# Mutations at the interface of a nanobody and a CysB-like regulator

An aspartate on a target loop stood out at this site, offering its negative charge to the nanobody's CDR3. The target was a CysB-like transcriptional regulator from Blautia, or possibly one domain of it. Every structure and every effect described here was computed, not measured.

Target sequence: MISLKKDEYKAVLPVDHPLAEKKLLDYEDLNDQSFLLLEHGGKTEVSELLEKNHAHPNIRFTTWEDYAIMSMVERGLGVGVLPDMILRRIPYQIAIRSFRNPYFREIGLVMKDRTKLTPATRKFIEYLTINERLERL

Starting nanobody (VHH) sequence: EVKLVESGGGLVQPGGSLRLSCAASGFFVGLFNMGWYRQTPGKQRDLVADITSGGKTNYGDSVKGRFTISRDNTKNTVYLQMNSLKPEDTAVYYCARINGSNRGKVSYWGQGTQVTVSS

Predicted complex (target, then binder):
């Protein structure tokens, strides 16, 4: 995998949830909350986040569809954790909060054999890699 | 389609007791701060009691020691046990979902149930 960018996990809450009063959340704030768990084809990145940060929510529902979680949060059926990239320009009225100690995933390209890259794909990777270096300067 | 449906109101003699119920649908009551308010004609709705999502309770001064708010998350229902009722407790009682991010503003109201304390 070629790592291109980090993506922060954020809490998603009903707009009138008590935790929405806080600007930053701690992972303990999730304890005993009715929770909507995101899974991706058996992967449990949010489950790993919960375990590593010692959060113990009450998991009420599990889905692989992130927009289903957003819709359920909007309705007041639970809270959730979603990557920041999928929370941009959403049509749902939900509160989005950062954790005080942020948790990240890496966004990258997965390929079996780098020697089989097309010229267009090679150039695309070069553009992404160059832009990442420039942003760091 | 958030709904709050109150029941258990009625006519009772001074010193009597009533138990109000608020059945919620369309959301989980355990996620929110919930409360009971009351209103007499010509006055604003006053907070009677609230219960936080964490289970902490708070009461208005005039009902402290006489009223008990509780919640049953398995029934998605909030209760108000009213003991030692007085004529001044006569009002329409409303169940409310309280906005936790807007300092006690109410997000949703129930329809109300009449409580009348009279000889």
């Amino acid at each position: 995998m070629i790592s291109l960018k980090k993506d922060e996990y954020k809490a998603v809450l009903p707009v009138d949830h008590p935790l929405a009063e806080k600007k930053l959340l701690d992972y303990e704030d999730l304890n005993d909350q009715s929770f909507l768990l995101l899974e991706h084809g058996g992967k449990t990145e949010v489950s790993e986040l919960l375990e590593k940060n010692h959060a113990h929510p009450n998991i009420r529902f599990t889905t692989w569809e992130d927009y289903a979680i957003m819709s359920m949060v909007e309705r007041g059926l639970g809270v959730g954790v979603l990557p920041d990239m999928i929370l941009r320009r959403i049509p749902y009225q939900i509160a989005i909060r950062s954790f005080r100690n942020p948790y990240f995933r890496e966004i990258g390209l997965v390929m079996k054999d780098r020697t089989k890259l097309t010229p267009a794909t090679r150039k695309f990777i070069e553009y992404l890699t160059i832009n990442e270096r420039l942003e760091r300067l | 389609e958030v709904k709050l449906v109150e029941s258990g109101g009625g006519l009772v003699q001074p010193g009597g007791s009533l138990r109000l119920s608020c059945a919620a649908s369309g959301f989980f009551v355990g996620l929110f701060n919930m409360g009971w308010y009351r209103q007499t004609p010509g006055k604003q709705r006053d907070l009677v009691a609230d219960i936080t999502s964490g289970g902490k309770t708070n009461y208005g001064d005039s009902v402290k020691g006489r009223f008990t708010i509780s919640r049953d998350n398995t029934k998605n229902t909030v209760y108000l046990q009213m003991n030692s009722l007085k004529p001044e407790d006569t009002a329409v009682y409303y169940c409310a979902r309280i906005n936790g991010s807007n300092r006690g503003k109410v997000s949703y109201w129930g329809q109300g149930t009449q409580v009348t304390v009279s000889s």

Residues were numbered sequentially along each chain, not by an antibody scheme, and all mutations were in the binder. Initially the aspartate, target Asp16, formed a salt bridge with binder Arg97 and hydrogen bonds with binder Gly100 and Ser107. CDR1 lay against target Pro14, His17, Ser34 and the loop from Gly76 to Gly78.

## 1. F27V

Phe27 in CDR1, which rested against target Gly76, became valine. The variant ranked far worse than the starting design and was discarded. No reliable pose emerged, but valine was probably too short to cover the backbone that a glycine leaves exposed.

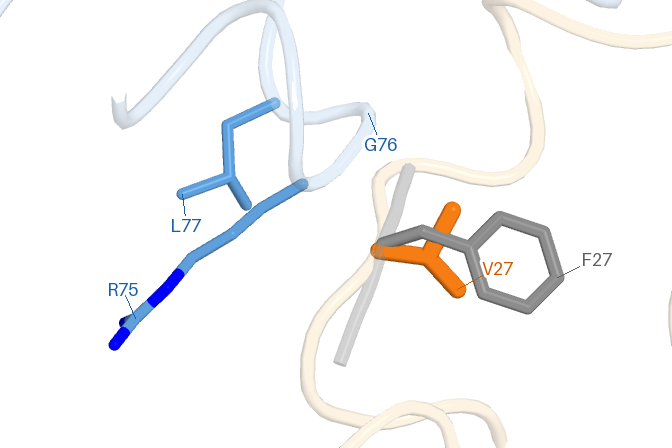
F27V near target Arg75, Gly76 and Leu77, with the old side chain gray, the new one orange and target residues blue. Here and below, any dashes link polar atoms that lie close in one sampled model; the description keeps to bonds found in a majority of the models.

## 2. L31M

Leu31 in CDR1 touched target His17, Ser34, Leu77 and Gly78, and its backbone hydrogen-bonded to His17. With methionine there, predicted binding was stronger, and this became the best design so far. Met31 lost the hydrogen bond but additionally reached target Pro14 and Gly76, while binder Ser101 met target Glu21. A flexible, unbranched side chain may have fitted better between the target's loops.

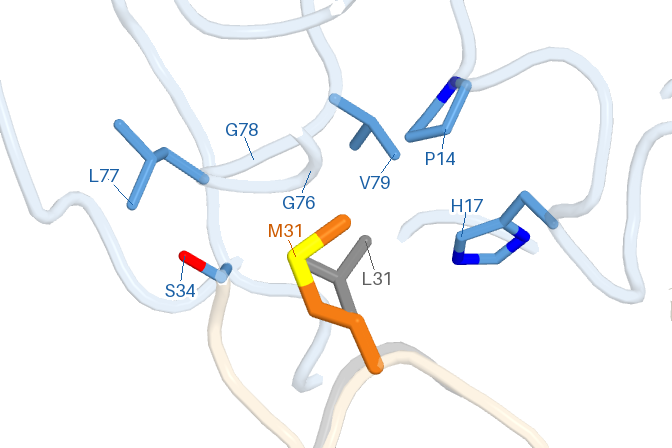
L31M among target Pro14, His17, Ser34 and Gly76 to Val79.

## 3. G54K and N99R

Gly54 in CDR2 had no consistent target contact, while Asn99 in CDR3 lay against target Asp16. The double variant was a better predicted binder, and both mutations were kept. Lys54 found no partner, Arg99 stayed against Asp16, and binder Ser101 now hydrogen-bonded to target Glu21 through backbone and side chain. Added positive charge plausibly suited this acidic patch, although no new salt bridge appeared and neither mutation was tested alone.

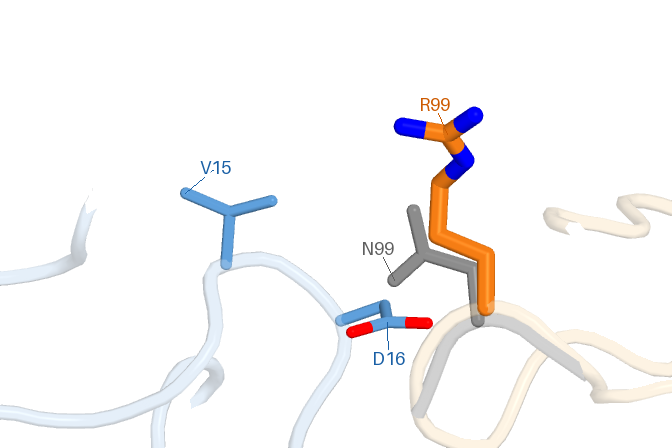
N99R beside target Val15 and Asp16.

## 4. G26A, F28P and I98N

Binder Phe28 contacted target Arg60 and Leu77 and shared a backbone hydrogen bond with Gly76. Binder Gly26 only grazed target Arg75 and Leu77, as binder Ile98 did target Asp16. Predicted binding was far weaker, and the mutations were dropped.

Pro28 retained only the Leu77 contact. Binder Phe27 also left target Gly76, and binder Arg97 lost a hydrogen bond to the backbone of target Arg75. Proline, which restricts the backbone and lacks an amide hydrogen, may have distorted CDR1, though the other mutations could have contributed.

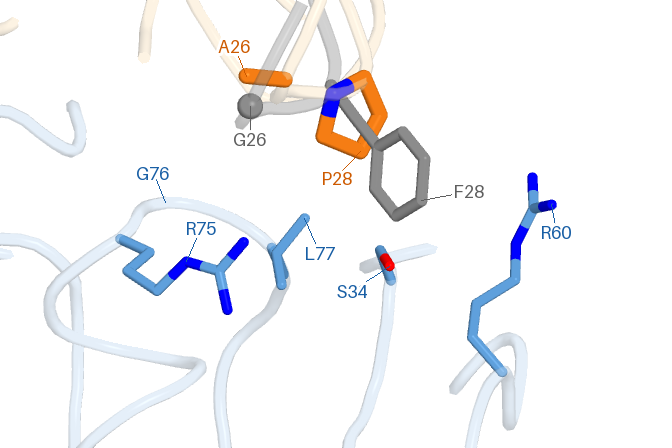
F28P and G26A with target Ser34, Arg60 and Arg75 to Leu77.

## 5. R97L

Leucine replaced CDR3 Arg97, which paired with target Asp16 and hydrogen-bonded to the backbone of target Arg75. The result was a far poorer predicted binder, so arginine stayed. The complex could not be modelled with confidence. Leucine can make neither polar interaction, which probably explained the loss.

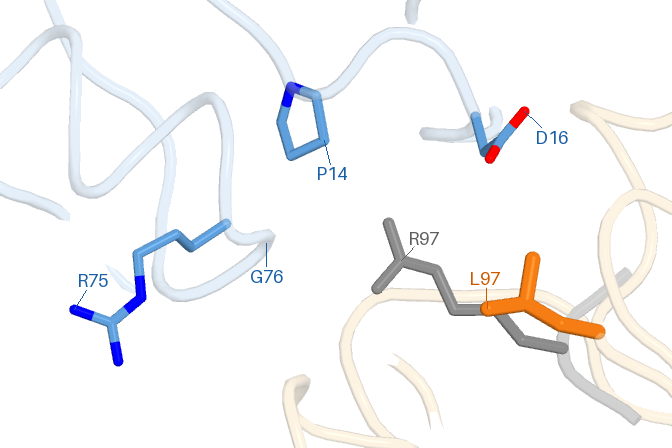
R97L near target Pro14, Asp16, Arg75 and Gly76.

## 6. F28V, G30Y and G104Y

Binder Phe28 lay against target Arg60 and Leu77, its backbone bonded to Gly76, whereas Gly30 in CDR1 and Gly104 in CDR3 had no lasting contacts. This variant ranked better and became the best design so far.

Val28 preserved the phenylalanine's contacts and added target Ser34. Tyr30 also touched Ser34 and hydrogen-bonded to target Asn58. Tyr104 made no stable contact, and binder Met31 lost target Pro14. Broader coverage around the Ser34 strand was a likely benefit, but no single mutation could be credited.

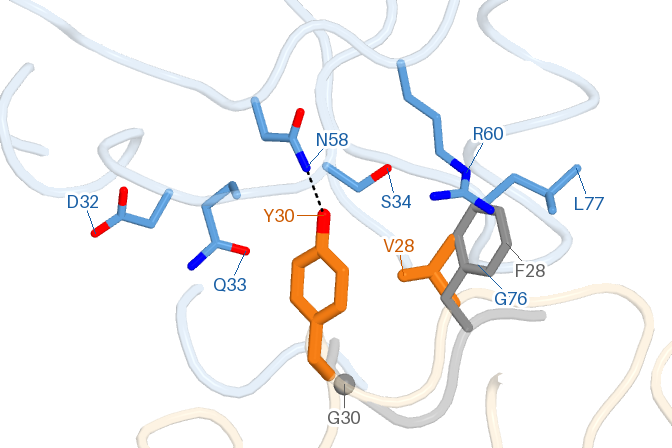
F28V and G30Y with target Ser34, Asn58, Arg60, Gly76 and Leu77.

## 7. V28F and M31L

Two CDR1 positions reverted to their starting residues. Val28 had contacted target Ser34, Arg60, Gly76 and Leu77, and Met31 had contacted target His17, Ser34 and Gly76 to Gly78. Predicted binding was weaker, and neither reversion was kept.

Phe28 held the backbone bond but missed Ser34 and Arg60. Leu31 gave up His17 and Gly76 for target Gln33. The lost packing apparently outweighed a new hydrogen bond from binder Tyr30 to the Ser34 backbone.

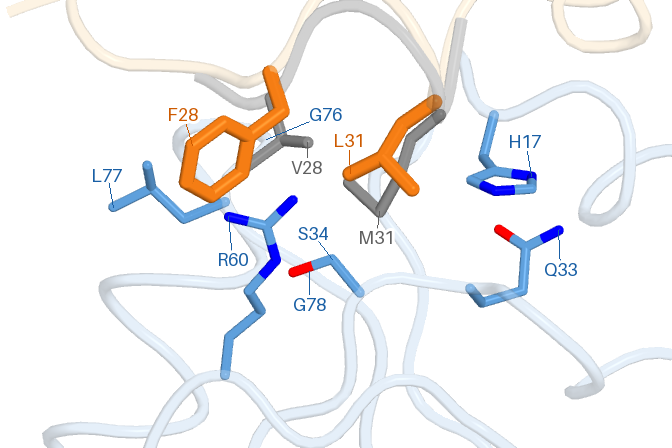
M31L and V28F near target His17, Gln33, Ser34, Arg60 and Gly76 to Gly78.

## 8. M31Q and R97Q

Glutamine replaced both binder Met31, nestled among target His17, Ser34 and the Gly76 loop, and binder Arg97, the partner of target Asp16 and Arg75. The variant ranked far worse and was set aside, with no dependable pose to inspect. Losing the salt bridge would fit the R97L result, although a polar amide at position 31 may also have been costly.

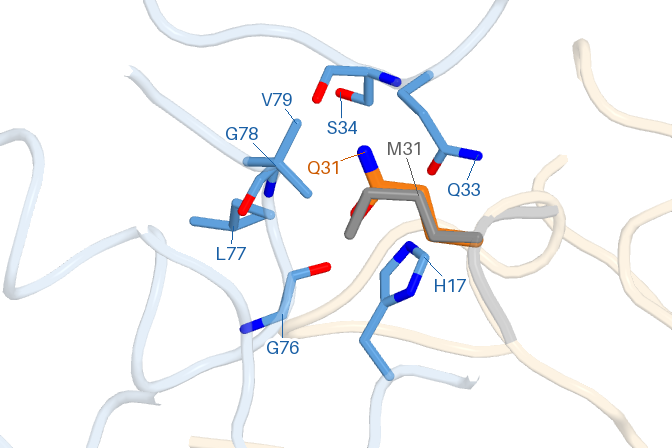
M31Q, overlaid on the earlier design's pose, near target His17, Ser34 and Gly76 to Val79.

## 9. V28H

Binder Val28, which touched target Ser34, Arg60 and Leu77 and bonded to the Gly76 backbone, became histidine. This gave a poorer predicted binder, and valine was retained. His28 kept Gly76 and Leu77 and added a hydrogen bond to the Leu77 backbone, but lost Ser34 and Arg60. As with phenylalanine in variant 7, a ring seemed to fit less well than compact valine.

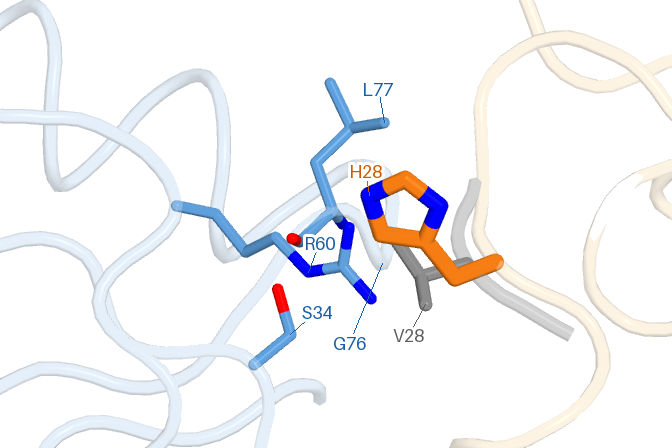
V28H beside target Ser34, Arg60, Gly76 and Leu77.

## 10. S53D, I98T and S101V

Ser53 in CDR2 brushed target Pro18. In CDR3, Ile98 brushed target Asp16, and Ser101 hydrogen-bonded to target Glu21. Together the mutations made predicted binding far weaker, and none was carried forward.

Asp53 settled against Pro18, Thr98 remained marginal, and Val101 touched Glu21 without hydrogen bonds. Binder Ser107 also lost its packing against Asp16. Removing the serine hydroxyl at 101 and adding negative charge near an acidic patch were both plausible causes.

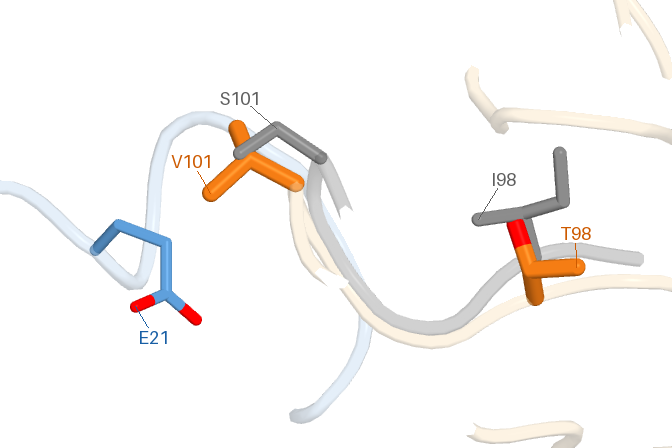
S101V and I98T shown with target Glu21.

## 11. Y30H, R97G and G100D

Binder Tyr30 contacted target Ser34 and Asn58, binder Arg97 engaged target Asp16 and Arg75, and binder Gly100 shared a backbone hydrogen bond with Asp16. The combination ranked far worse than the best design so far and was dropped. Its placement on the target was uncertain. Removing a positive charge and adding a negative one beside Asp16 was probably unfavorable, while the effect of His30 could not be separated.

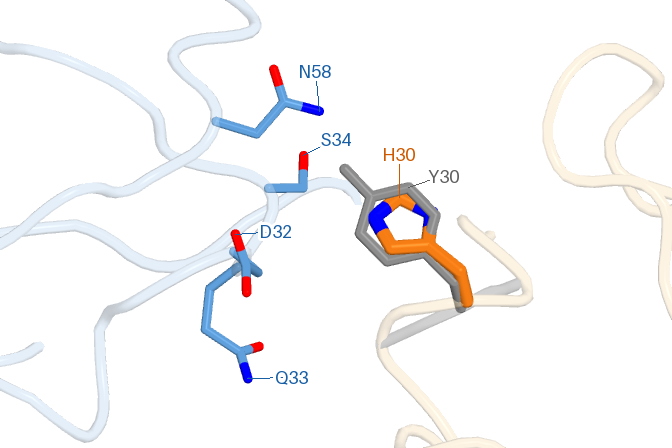
Y30H, overlaid on the earlier design's pose, near target Asp32, Gln33, Ser34 and Asn58.

## 12. M31L and G100A

Binder Met31 spanned target His17, Ser34 and Gly76 to Gly78, and binder Gly100 bonded to the backbone of target Asp16. Changing both produced a far poorer predicted binder, which was not kept.

Leu31 gained target Gln33 but lost Gly76 and Leu77, and Ala100 traded the backbone bond for contact with target Pro18. Binder Ser101 lost its side-chain bond to target Glu21, and binder Ser107 its packing on Asp16, although binder Tyr30 gained a bond to the Ser34 backbone. Even a methyl group may have displaced CDR3, compounding the leucine's poorer fit.

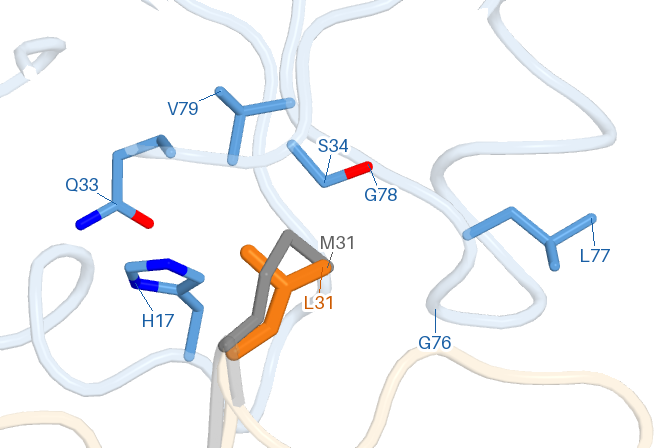
M31L among target His17, Gln33, Ser34 and Gly76 to Val79.

## 13. S101R and N102I

In CDR3, Ser101 hydrogen-bonded to Glu21 on a target helix, which neighboring Asn102 only skimmed. The variant ranked worse, leaving the best design so far unchanged. Arg101 scarcely reached Glu21, and Ile102 had no persistent contact. Despite its complementary charge, arginine was perhaps too long to reproduce serine's close hydrogen bonds.

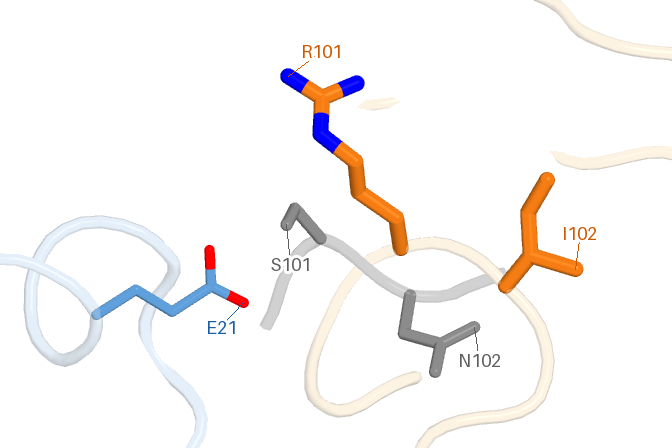
S101R and N102I beside target Glu21.

## 14. G100P

Proline replaced binder Gly100, the backbone partner of target Asp16. Predicted binding was weaker, so glycine remained. Pro100 lay against target Asp16, Pro18 and Glu21, but the backbone bond disappeared, as did that from binder Ser101 to Glu21. Since the alanine variant had also lost the Asp16 bond, this close approach probably depended on having no side chain.

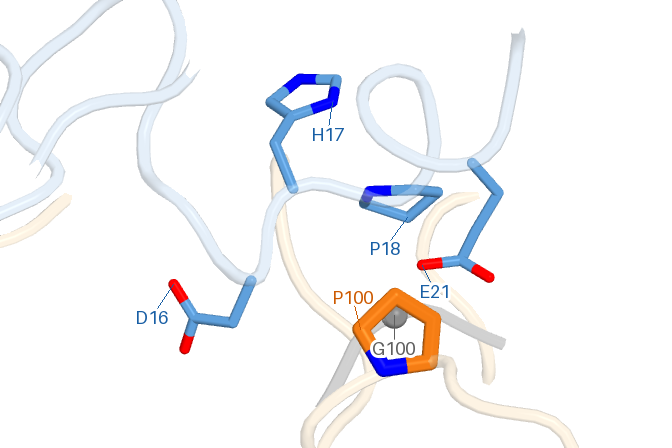
G100P with target Asp16, His17, Pro18 and Glu21.

## 15. Y30R, F32H and R99N

Binder Tyr30 met target Ser34 and Asn58, binder Phe32 covered target Pro14, Asp16, His17 and Gly76, and binder Arg99 rested on Asp16. The variant ranked far worse and was discarded. Without a trustworthy pose, contacts could not explain the result. Reduced aromatic packing in CDR1 and less positive charge near Asp16 were both possible causes.

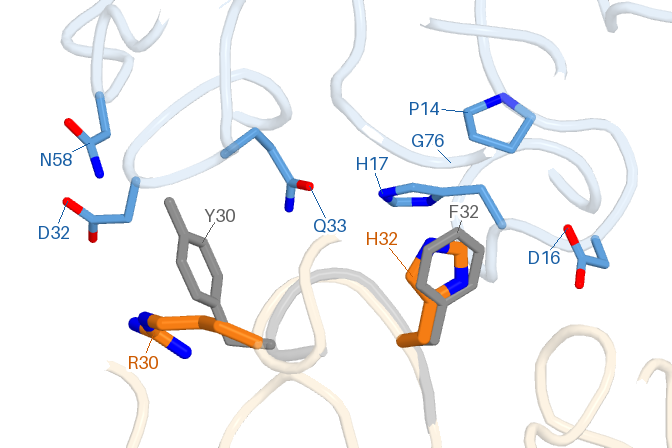
F32H and Y30R, overlaid on the earlier design's pose, near target Pro14, Asp16, His17, Asn58 and Gly76.

## The final design and what the target favored

Variant 6 was the best overall, carrying F28V, G30Y, L31M, G54K, N99R and G104Y. It ranked far better than the starting design, and its interface was predicted with confidence.

Final sequence: EVKLVESGGGLVQPGGSLRLSCAASGFVVYMFNMGWYRQTPGKQRDLVADITSKGKTNYGDSVKGRFTISRDNTKNTVYLQMNSLKPEDTAVYYCARIRGSNRYKVSYWGQGTQVTVSS

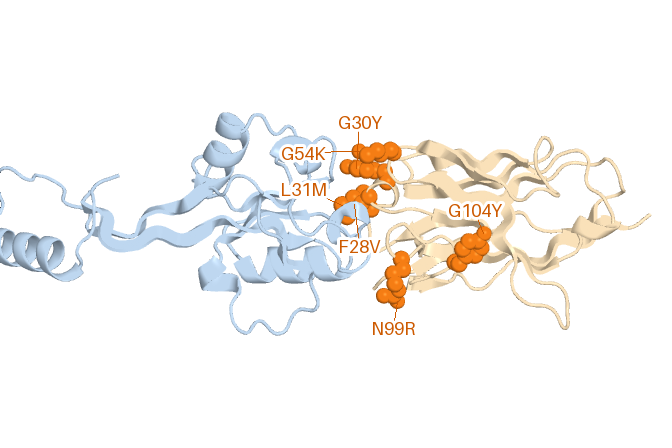
The whole final complex, with the target pale blue, the binder pale orange and side chains that differ from the start as orange spheres.

In CDR1, the predictions favored close packing over the target's Gly76 loop and Ser34 strand. This meant an aromatic ring at binder position 27, a compact valine at 28 with its backbone bond intact, and methionine rather than leucine at 31. Binder Tyr30 and Phe32 extended that surface, although neither was tested alone.

In CDR3, the predictions favored polar partners for target Asp16 and Glu21: binder Arg97 for the salt bridge, Gly100 for the backbone bond, and probably a small hydrogen-bonding residue such as serine at 101. The separate value of binder Arg99, Lys54 and Tyr104 remained unresolved. The changes to avoid were shrinking binder Phe27 to valine, removing the charge at 97, placing proline or a bulky ring at 28, and adding a side chain at 100.